# Redesigning an antibody against a DUF4332 protein

The surface this antibody Fv covers is mostly helical, with exposed aliphatic and aromatic side chains set among charged ones and short loops around the edges. It belongs to a DUF4332 domain-containing protein from an unclassified Chloroflexota bacterium, and the sequence may be just one domain of it. Every structure and binding outcome here is a computer prediction, with nothing measured.

Target: MEIVLELVKLSDLARLPGVMGIRARLYYAAGIDSVEKMAGSEPQALLRLTADFVGWTGFEGIPPLPKEVSSTIANARKLPKVVEW

Starting antibody: VH: DVQLQESGPSLVKPSQTLSLTCSVTGDPSTIHSLSWIRKFPGNRLEYMGYVYDDLLTVYNPSLKSRISITRDTSKNQYYLDLNSVTTEDTATYYCANGFRNYWGQGTLVTVSA VL: DIVLTQSPATLSVTPGNSVSLSCRASQSVLYFLHWYQQKSHESPRLLIKAASKRESGIPSRFSGSGSGTDFTLSINSVETEDFGMYFCQQVRALPRTFGGGTKLEIK

This is the structural model for those sequences.
Amino acid sequence: MEIVLELVKLSDLARLPGVMGIRARLYYAAGIDSVEKMAGSEPQALLRLTADFVGWTGFEGIPPLPKEVSSTIANARKLPKVVEW
Amino acid sequence: DVQLQESGPSLVKPSQTLSLTCSVTGDPSTIHSLSWIRKFPGNRLEYMGYVYDDLLTVYNPSLKSRISITRDTSKNQYYLDLNSVTTEDTATYYCANGFRNYWGQGTLVTVSA
Amino acid sequence: DIVLTQSPATLSVTPGNSVSLSCRASQSVLYFLHWYQQKSHESPRLLIKAASKRESGIPSRFSGSGSGTDFTLSINSVETEDFGMYFCQQVRALPRTFGGGTKLEIK
């Protein structure tokens, strides 16, 4: 049950351009686990959240950049809701 | 640079609401996230939830109908409310900066008739 | 929830000897696993993040290894200040969960 829900949420996030694999897992683990939550995010707050989360987990990849964050939020606001099972 | 301190009652009766405050001092402007964690008798730790600015509040599903984590930025304080407590909620409660290694000292709350 | 099982529950060691502490996850957490130390009457202290990355100020005798479901915290040449509780925590999935802990005590 938990594994199936996780996969559904990661797949939902992966509908966003540039949000696949590691990026989807990053947002999901930080608590942004749906396109709806992404769409409601304030860009500076999301930027801070992801930078803080990368630092906490020891993930040494580059956290999302400012333009990437703004673009991802804008794309999330354009996507239609997907009915989840 | 940053200090966290829990405060609140040490004794709460069953069915009441447990309410705790986490006060942030030192450099509170750098704190965007606050987590609550509790340690039961027998050394079991439970992550209760956290808040990140106005962006996100995340609760442990096992507590979701009973828990509230809020903040007052003007006072540099964060709050934990846990409703309808039982003796099984007896624990040491910690606040911690959710994505950094700053923890309060912890406060023991006993739930007893 | 992802369950973390730590073993052994108690580990007795003579100072100067080396030990390894185990943490096993019920499903893969990739490398998203932290190790904490908690001494009596103190708050937890982060030792290792991301399975193997030692925190600033933590002695080099502490090291972490593993990925996926099997993780190890190693302490080379245990010192008297190392006795206490050790917990692992996964941060891959919500809710974040802790292991049951290993007590490291003097033999």

Numbering runs sequentially along each chain. Antibody residues carry a VH or VL label, and all others belong to the target. Each round is built on, and compared with, the best design so far, called the reference.

## Round 1: VH D53L and VL F32Y/R92K

These replacements leave the antibody a much weaker predicted binder. In the reference, VH Asp53 forms a salt bridge with Arg48, VL Arg92 forms another with Glu6, and VL Phe32 lies against Thr57 and Phe59. Leucine removes a charge, lysine shortens a side chain and tyrosine adds a hydroxyl. The variant has no reliable pose, so the cause stays open and the starting design remains the reference.

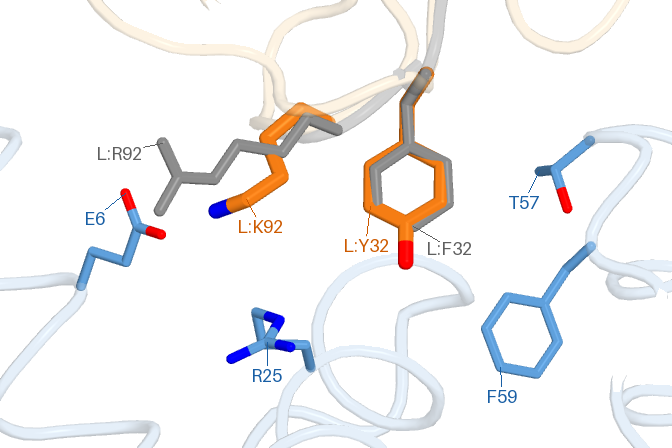
VL F32Y/R92K overlaid on the earlier pose near Glu6, Arg25, Thr57 and Phe59, with old side chains gray, new ones orange and target residues blue. Here and below, any dashes link polar atoms that lie close in one sampled model; a bond that most other predictions lack is treated as absent in the text.

## Round 2: VH R100K

According to the prediction, VH R100K makes the antibody no better or worse at holding the target. In CDR-H3, arginine pairs with Asp52, while lysine keeps the charge but finds no lasting partner. That salt bridge therefore seems to contribute little. The reference is unchanged.

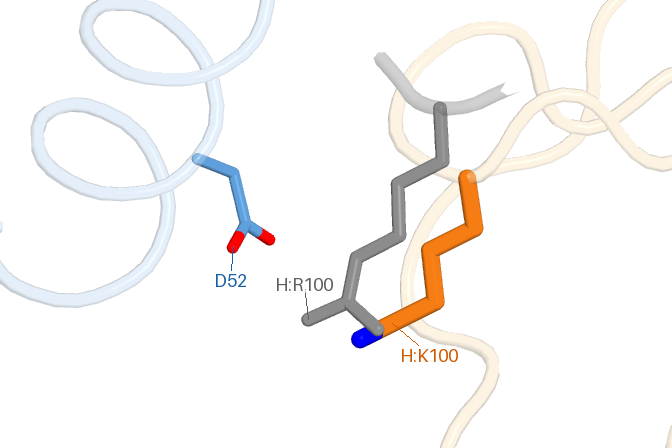
VH R100K with the target's Asp52.

## Round 3: VH F99L and VL K49N/R96I

Built from the reference, this variant is the weaker binder in the model. VH Phe99 originally sits against Leu49, Asp52, Phe53 and Trp56. VL Lys49 hydrogen-bonds to the Gly55 backbone, and VL Arg96 to the Ala29 backbone while leaning on Trp56. Losing an aromatic ring and long hydrogen-bond donors could all matter, but no trustworthy pose emerges to tell them apart. None is kept.

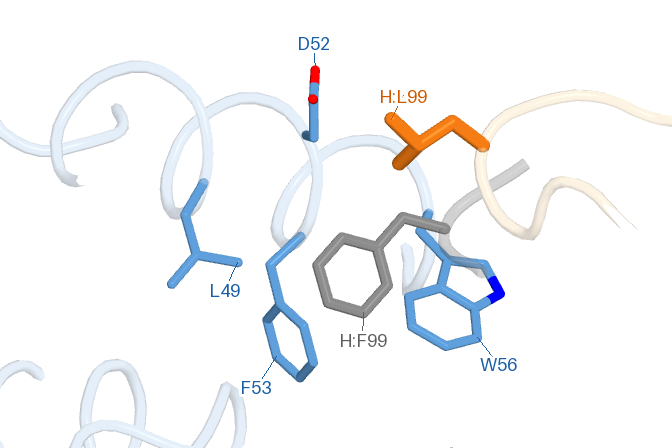
VH F99L with Leu49, Asp52, Phe53 and Trp56.

## Round 4: VH D54G/T57R and VL R92W

Predicted affinity improves after these replacements. In CDR-L3, VL Trp92 gives up the Glu6 salt bridge, settles against Ile22 and Arg25, and hydrogen-bonds to Arg25 through its backbone. A broad ring suits both an aliphatic side chain and the flat face of an arginine.

Neither VH position contacts the target steadily, before or after. The salt bridge from VH Asp53 to Arg48 also disappears, as does some packing by VH Tyr52 and VL Gln27. The tryptophan is a plausible source of the gain, though it is not tested alone. All three replacements enter the reference.

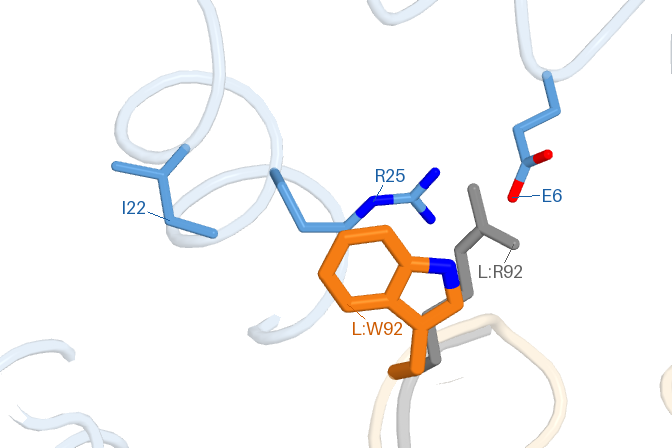
VL R92W with Glu6, Ile22 and Arg25.

## Round 5: VL K53T

VL K53T leaves a much weaker binder in the prediction. From CDR-L2, the lysine reaches the Gly58 backbone with a hydrogen bond and rests against Glu60. Threonine may be too short, and lacks the positive charge that suits this acidic edge, but the variant's pose is too uncertain to confirm that. Lysine stays.

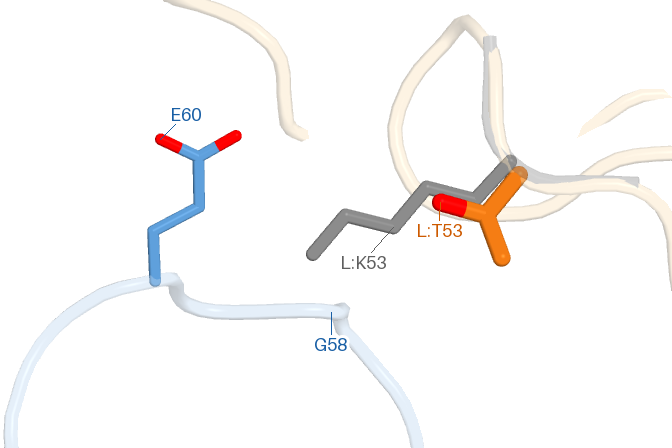
VL K53T overlaid on the earlier pose beside Gly58 and Glu60.

## Round 6: VL F32Q/K53T/W92F

The model finds that this trio makes the antibody worse at holding the target. VL Gln32 meets Phe59 where phenylalanine met Thr57, and VL Thr53 loses the lysine's contacts with Gly58 and Glu60. VL Phe92 still touches Arg25, but without the backbone hydrogen bond or the Ile22 contact. Across the interface, VH Leu55 comes away from Ser41, Ala45 and Leu49.

The drop is smaller than with VL K53T alone, a reminder that effects need not add up. The variant is set aside.

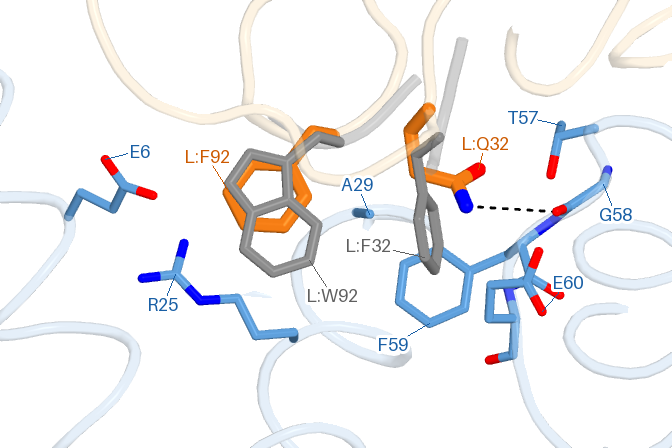
VL W92F/F32Q with Glu6, Arg25, Ala29, Thr57, Gly58, Phe59 and Glu60.

## Round 7: VL A50D

Made from the reference, the VL A50D variant is by far the weaker predicted binder. The small CDR-L2 alanine fits against Gly58. Aspartate would probably crowd that backbone and bring a negative charge near Glu60, although there is no dependable pose to check. Alanine is retained.

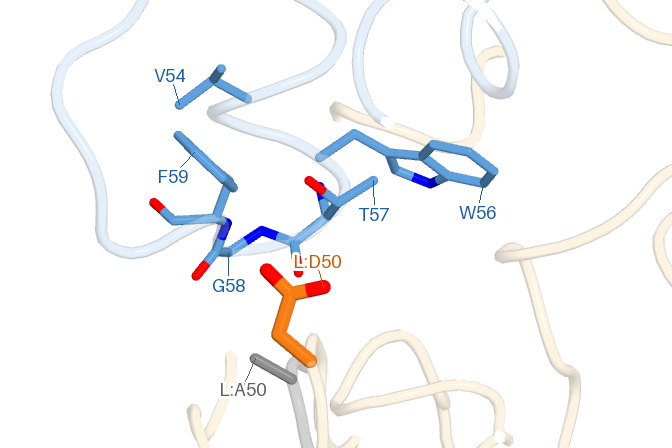
VL A50D overlaid on the earlier pose, with Val54, Trp56, Thr57, Gly58 and Phe59.

## Round 8: VH F99V

Computed affinity falls sharply after VH F99V. Phenylalanine spans Leu49, Asp52, Phe53 and Trp56, whereas valine reaches only Asp52. VL Trp92 also loses its backbone hydrogen bond to Arg25. Being hydrophobic is apparently not enough here: the side chain needs the size and shape to cover the patch. Phenylalanine stays.

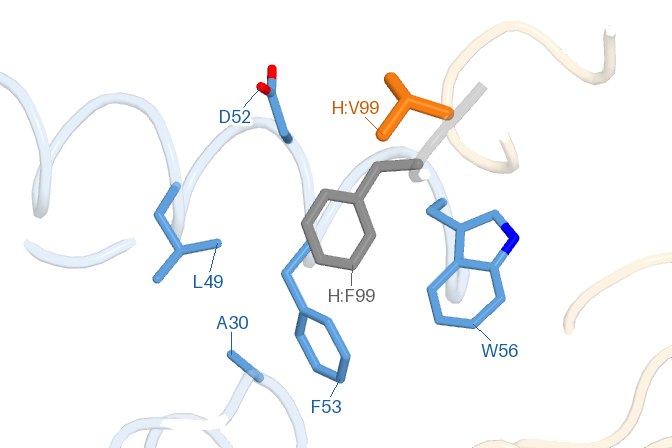
VH F99V with Ala30, Leu49, Asp52, Phe53 and Trp56.

## Round 9: VH F99Y and VL W92D/A93Y

This combination leaves the antibody a weaker binder in the model. VH Tyr99 keeps the phenylalanine's partners. VL Asp92 trades the tryptophan's contacts for a salt bridge with Arg25, VL Tyr93 leans on Glu6, which alanine only grazed, and VL Gln27 regains Ile3. An exposed salt bridge may be poor compensation for lost ring packing, but either tyrosine could share the blame. The reference stands.

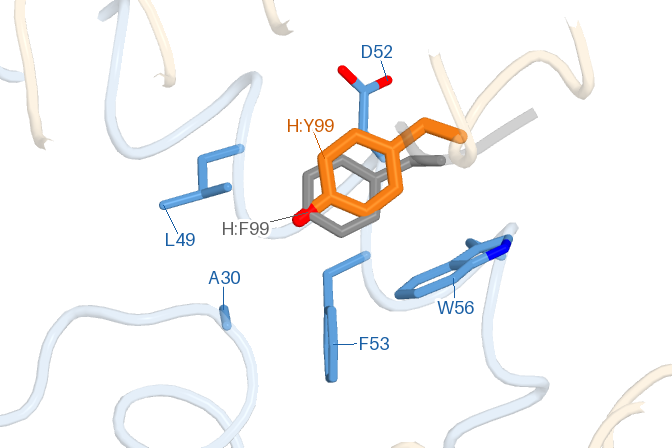
VH F99Y with Ala30, Leu49, Asp52, Phe53 and Trp56.

## Round 10: VH L55I and VL K49S/L94I

According to the prediction, these replacements make the antibody far worse at holding the target. In the reference, VH Leu55 fits against Ser41, Ala45 and Leu49, VL Leu94 touches Ala29, and VL Lys49 bonds to the Gly55 backbone. Isoleucine branches closer to the backbone than leucine and serine has little reach, so each could disturb the fit. With no credible pose, that remains a guess. Nothing is carried forward.

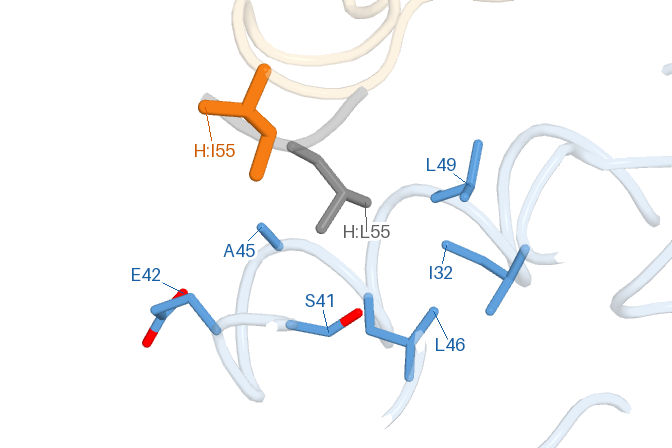
VH L55I overlaid on the earlier pose, with Ile32, Ser41, Glu42, Ala45, Leu46 and Leu49.

## Round 11: VH G98L

Set against the reference it comes from, the VH G98L variant is the stronger predicted binder. Glycine in CDR-H3 only brushes Trp56, while leucine lies against it, probably burying more of its nonpolar surface. VH Tyr52 also regains its packing on Asp52, though VL Trp92 slips off Ile22. As a lone replacement, the leucine earns the credit and joins the reference.

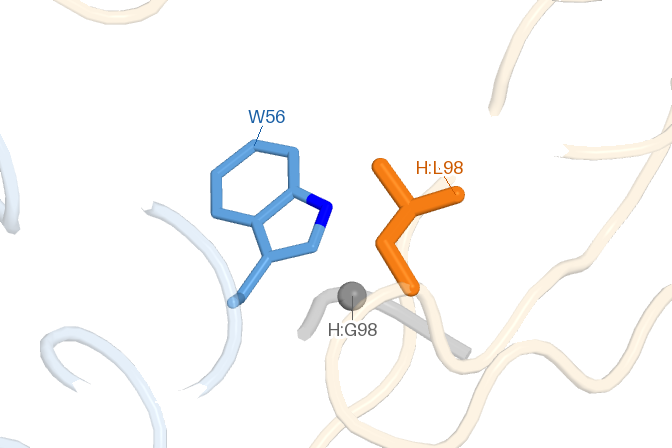
VH G98L with the target's Trp56.

## Round 12: VH D53P

Modelled affinity is reduced after VH D53P. Aspartate and proline alike only skim Ala45, so the effect looks indirect. Proline restricts the backbone and may reshape CDR-H2: VH Tyr52 loses its packing on Asp52, and VH Val58 takes over the Gly31 contact from VH Leu56. Aspartate is kept.

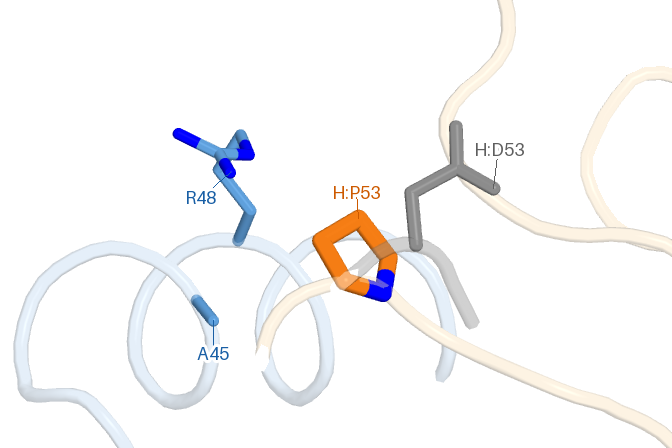
VH D53P with Ala45 and Arg48.

## Round 13: VL L33R

VL L33R leaves the antibody a stronger predicted binder. Neither leucine nor arginine has a steady target contact from this CDR-L1 position, but the surroundings shift. VL Tyr31 gains Gly58, VL Phe32 gains Phe53 while leaving Phe59, and VL Trp92 recovers Ile22. Backbone hydrogen bonds from VL His34 to Trp56 and from VL Lys53 to Gly58 are lost.

The aromatic side chains may simply be seated better, though the contacts do not show how arginine achieves this. The variant becomes the reference.

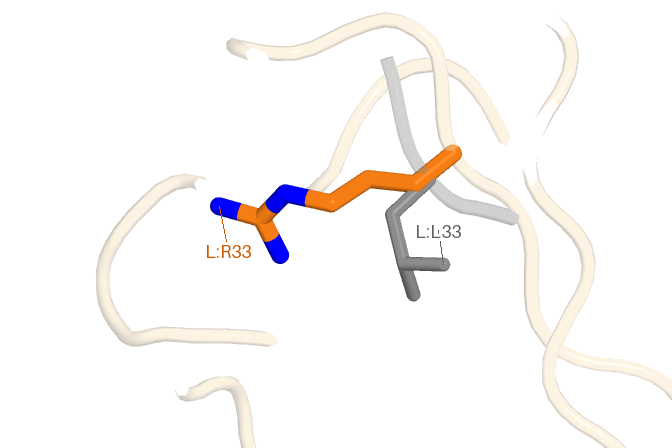
VL L33R, with no target residue close enough to draw.

## Round 14: VH V58Y

By the model's account, VH V58Y makes the antibody worse at holding the target. Valine rests on Gly31, while tyrosine leaves it and only grazes Lys37. VH Tyr50 and VH Asp53 gain contacts, including the Arg48 salt bridge, but VH Tyr52 loses its bond to the Leu49 backbone and VH Leu55 leaves Ser41 and Ala45. The larger ring seems to push CDR-H2 out of place. Valine stays.

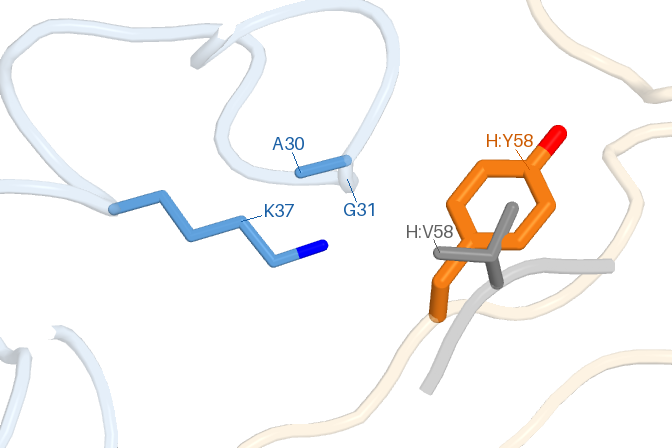
VH V58Y with Ala30, Gly31 and Lys37.

## Round 15: VH R100Y

The VH R100Y variant, built from the reference, is predicted to be much the weaker binder. The arginine has no steady target contact by now, and tyrosine adds one with Trp56. However, VH Leu98 loses its backbone hydrogen bond to Trp56, and VH Tyr52 loses both its bond to the Arg48 backbone and its packing on Asp52. Since lysine was tolerated, this position may need a flexible, positive side chain that leaves its neighbors undisturbed. Arginine remains.

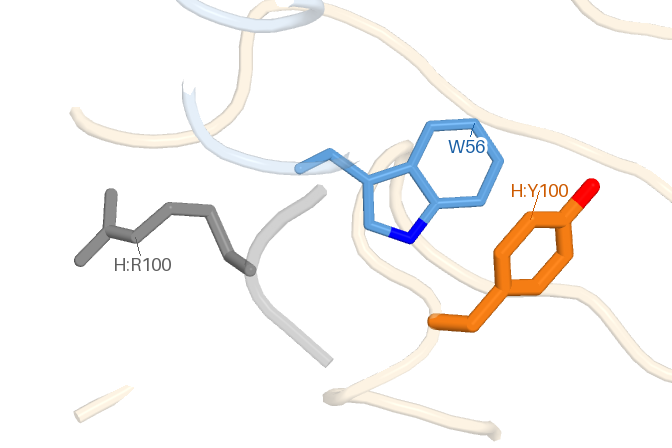
VH R100Y beside Trp56, with the old binder overlaid on the new pose.

## Round 16: VH L55V/R100Y and VL R96Q

Predicted affinity drops steeply after these replacements. VH Val55 only skims Ser41 and Ala45, where leucine packed against both and reached Leu46 and Leu49. VL Gln96 loses the Ala29 hydrogen bond and hardly meets Trp56. VH Tyr100 again touches Trp56 as VH Leu98 loses its bond there, and VH Phe99 and VL Phe32 each shed some packing. VH R100Y alone causes a large loss, so the cost of the other two is unclear. None is adopted.

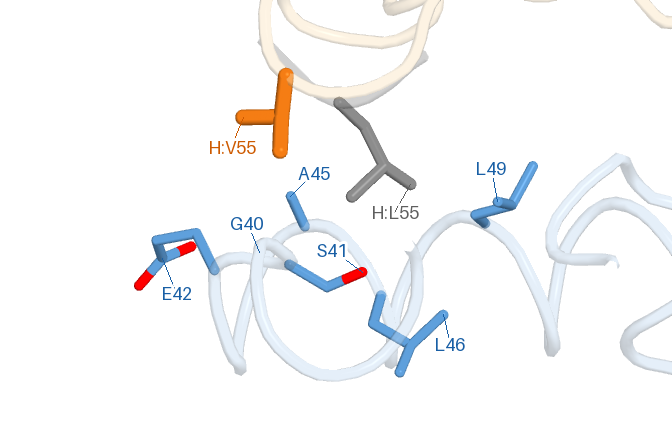
VH L55V with Gly40, Ser41, Glu42, Ala45, Leu46 and Leu49.

## Round 17: VH G54R/V58I and VL Y31Q

These replacements leave a weaker binder in the prediction. VL Tyr31 lies along Gly58, Phe59 and Glu60 and hydrogen-bonds to the Glu60 backbone, whereas glutamine only brushes that loop. VH Ile58 keeps the Gly31 contact, and VH Arg54 finds no steady partner where glycine grazed Glu42 and Ala45. The Arg48 salt bridge returns and VL Phe32 regains Phe59, yet neither rescues the variant. The looser hold on the loop may contribute, though nothing isolates it. The reference is unchanged.

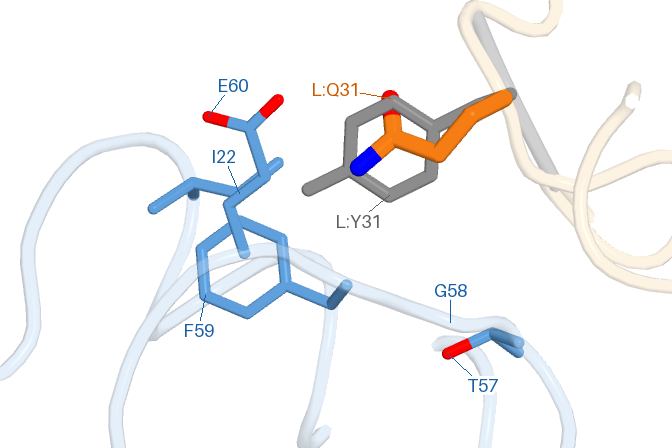
VL Y31Q with Ile22, Thr57, Gly58, Phe59 and Glu60.

## Round 18: VH H32Y and VL Y31S/W92F

According to the prediction, this set makes the antibody about as good at holding the target as before. VH Tyr32 rests on Arg48 as histidine did. VL Ser31 exchanges the tyrosine's contacts for a hydrogen bond to the Thr57 backbone. VL Phe92 loses Ile22 but keeps both its packing and its backbone bond with Arg25, and VL Phe32 gains Ala29. Smaller side chains can evidently serve at VL 31 and 92, perhaps because both still form hydrogen bonds. With no gain, the reference stays.

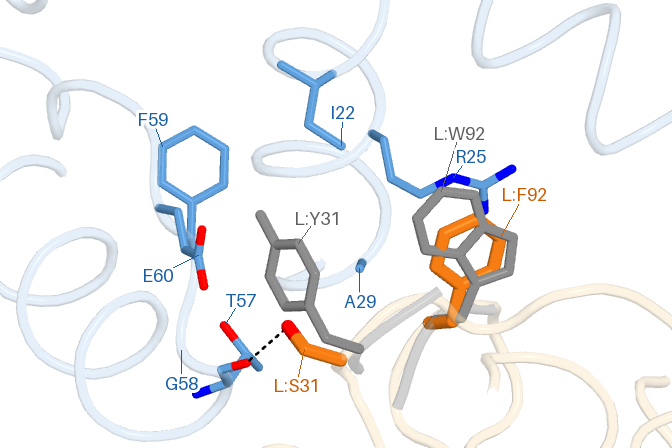
VL Y31S/W92F with Ile22, Arg25, Ala29, Thr57, Gly58, Phe59 and Glu60.

## The final design

The best design is the round 13 variant, carrying VH D54G/T57R/G98L and VL L33R/R92W. It is predicted to bind far better than the starting antibody, with a confidently modelled interface.

Final antibody: VH: DVQLQESGPSLVKPSQTLSLTCSVTGDPSTIHSLSWIRKFPGNRLEYMGYVYDGLLRVYNPSLKSRISITRDTSKNQYYLDLNSVTTEDTATYYCANLFRNYWGQGTLVTVSA VL: DIVLTQSPATLSVTPGNSVSLSCRASQSVLYFRHWYQQKSHESPRLLIKAASKRESGIPSRFSGSGSGTDFTLSINSVETEDFGMYFCQQVWALPRTFGGGTKLEIK

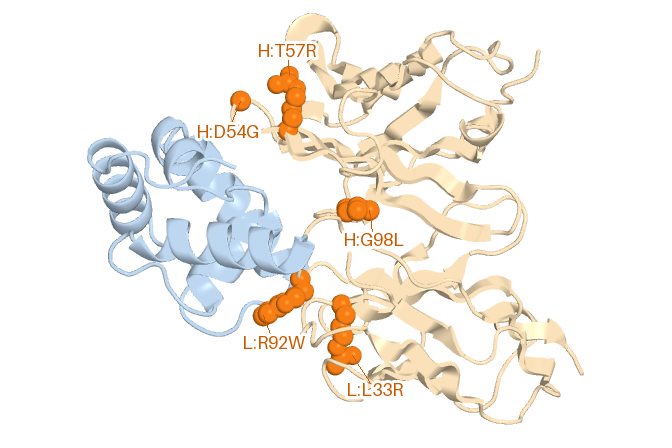
The whole final complex, with the target pale blue, the antibody pale orange and side chains that differ from the start as orange spheres.

## What this target wants

The predictions favor close packing around the target's Trp56. Phenylalanine at VH 99 covers Leu49, Phe53 and Trp56, leucine at VH 98 adds to that cover, and VL His34, VL Val91 and VL Arg96 close in on the same tryptophan.

On one flank, the favored designs have VH Tyr52 hydrogen-bonding along the Arg48 to Asp52 stretch, a leucine at VH 55 reaching Leu46 and Leu49, and a compact side chain at VH 58 over Gly31. On the other, they have an aromatic ring at VL 92 against Arg25, VL Phe32 nearby, and tyrosine or possibly serine at VL 31 bonding to the target's backbone. Arginine at VL 33 appears to help indirectly.

The single replacements argue against valine at VH 99, tyrosine at VH 58 or 100, proline at VH 53, aspartate at VL 50 and threonine at VL 53. Salt bridges look less important: those to Glu6, Arg48 and Asp52 are all absent from the best design, which relies on nonpolar fit and hydrogen bonds, many of them to the target's backbone.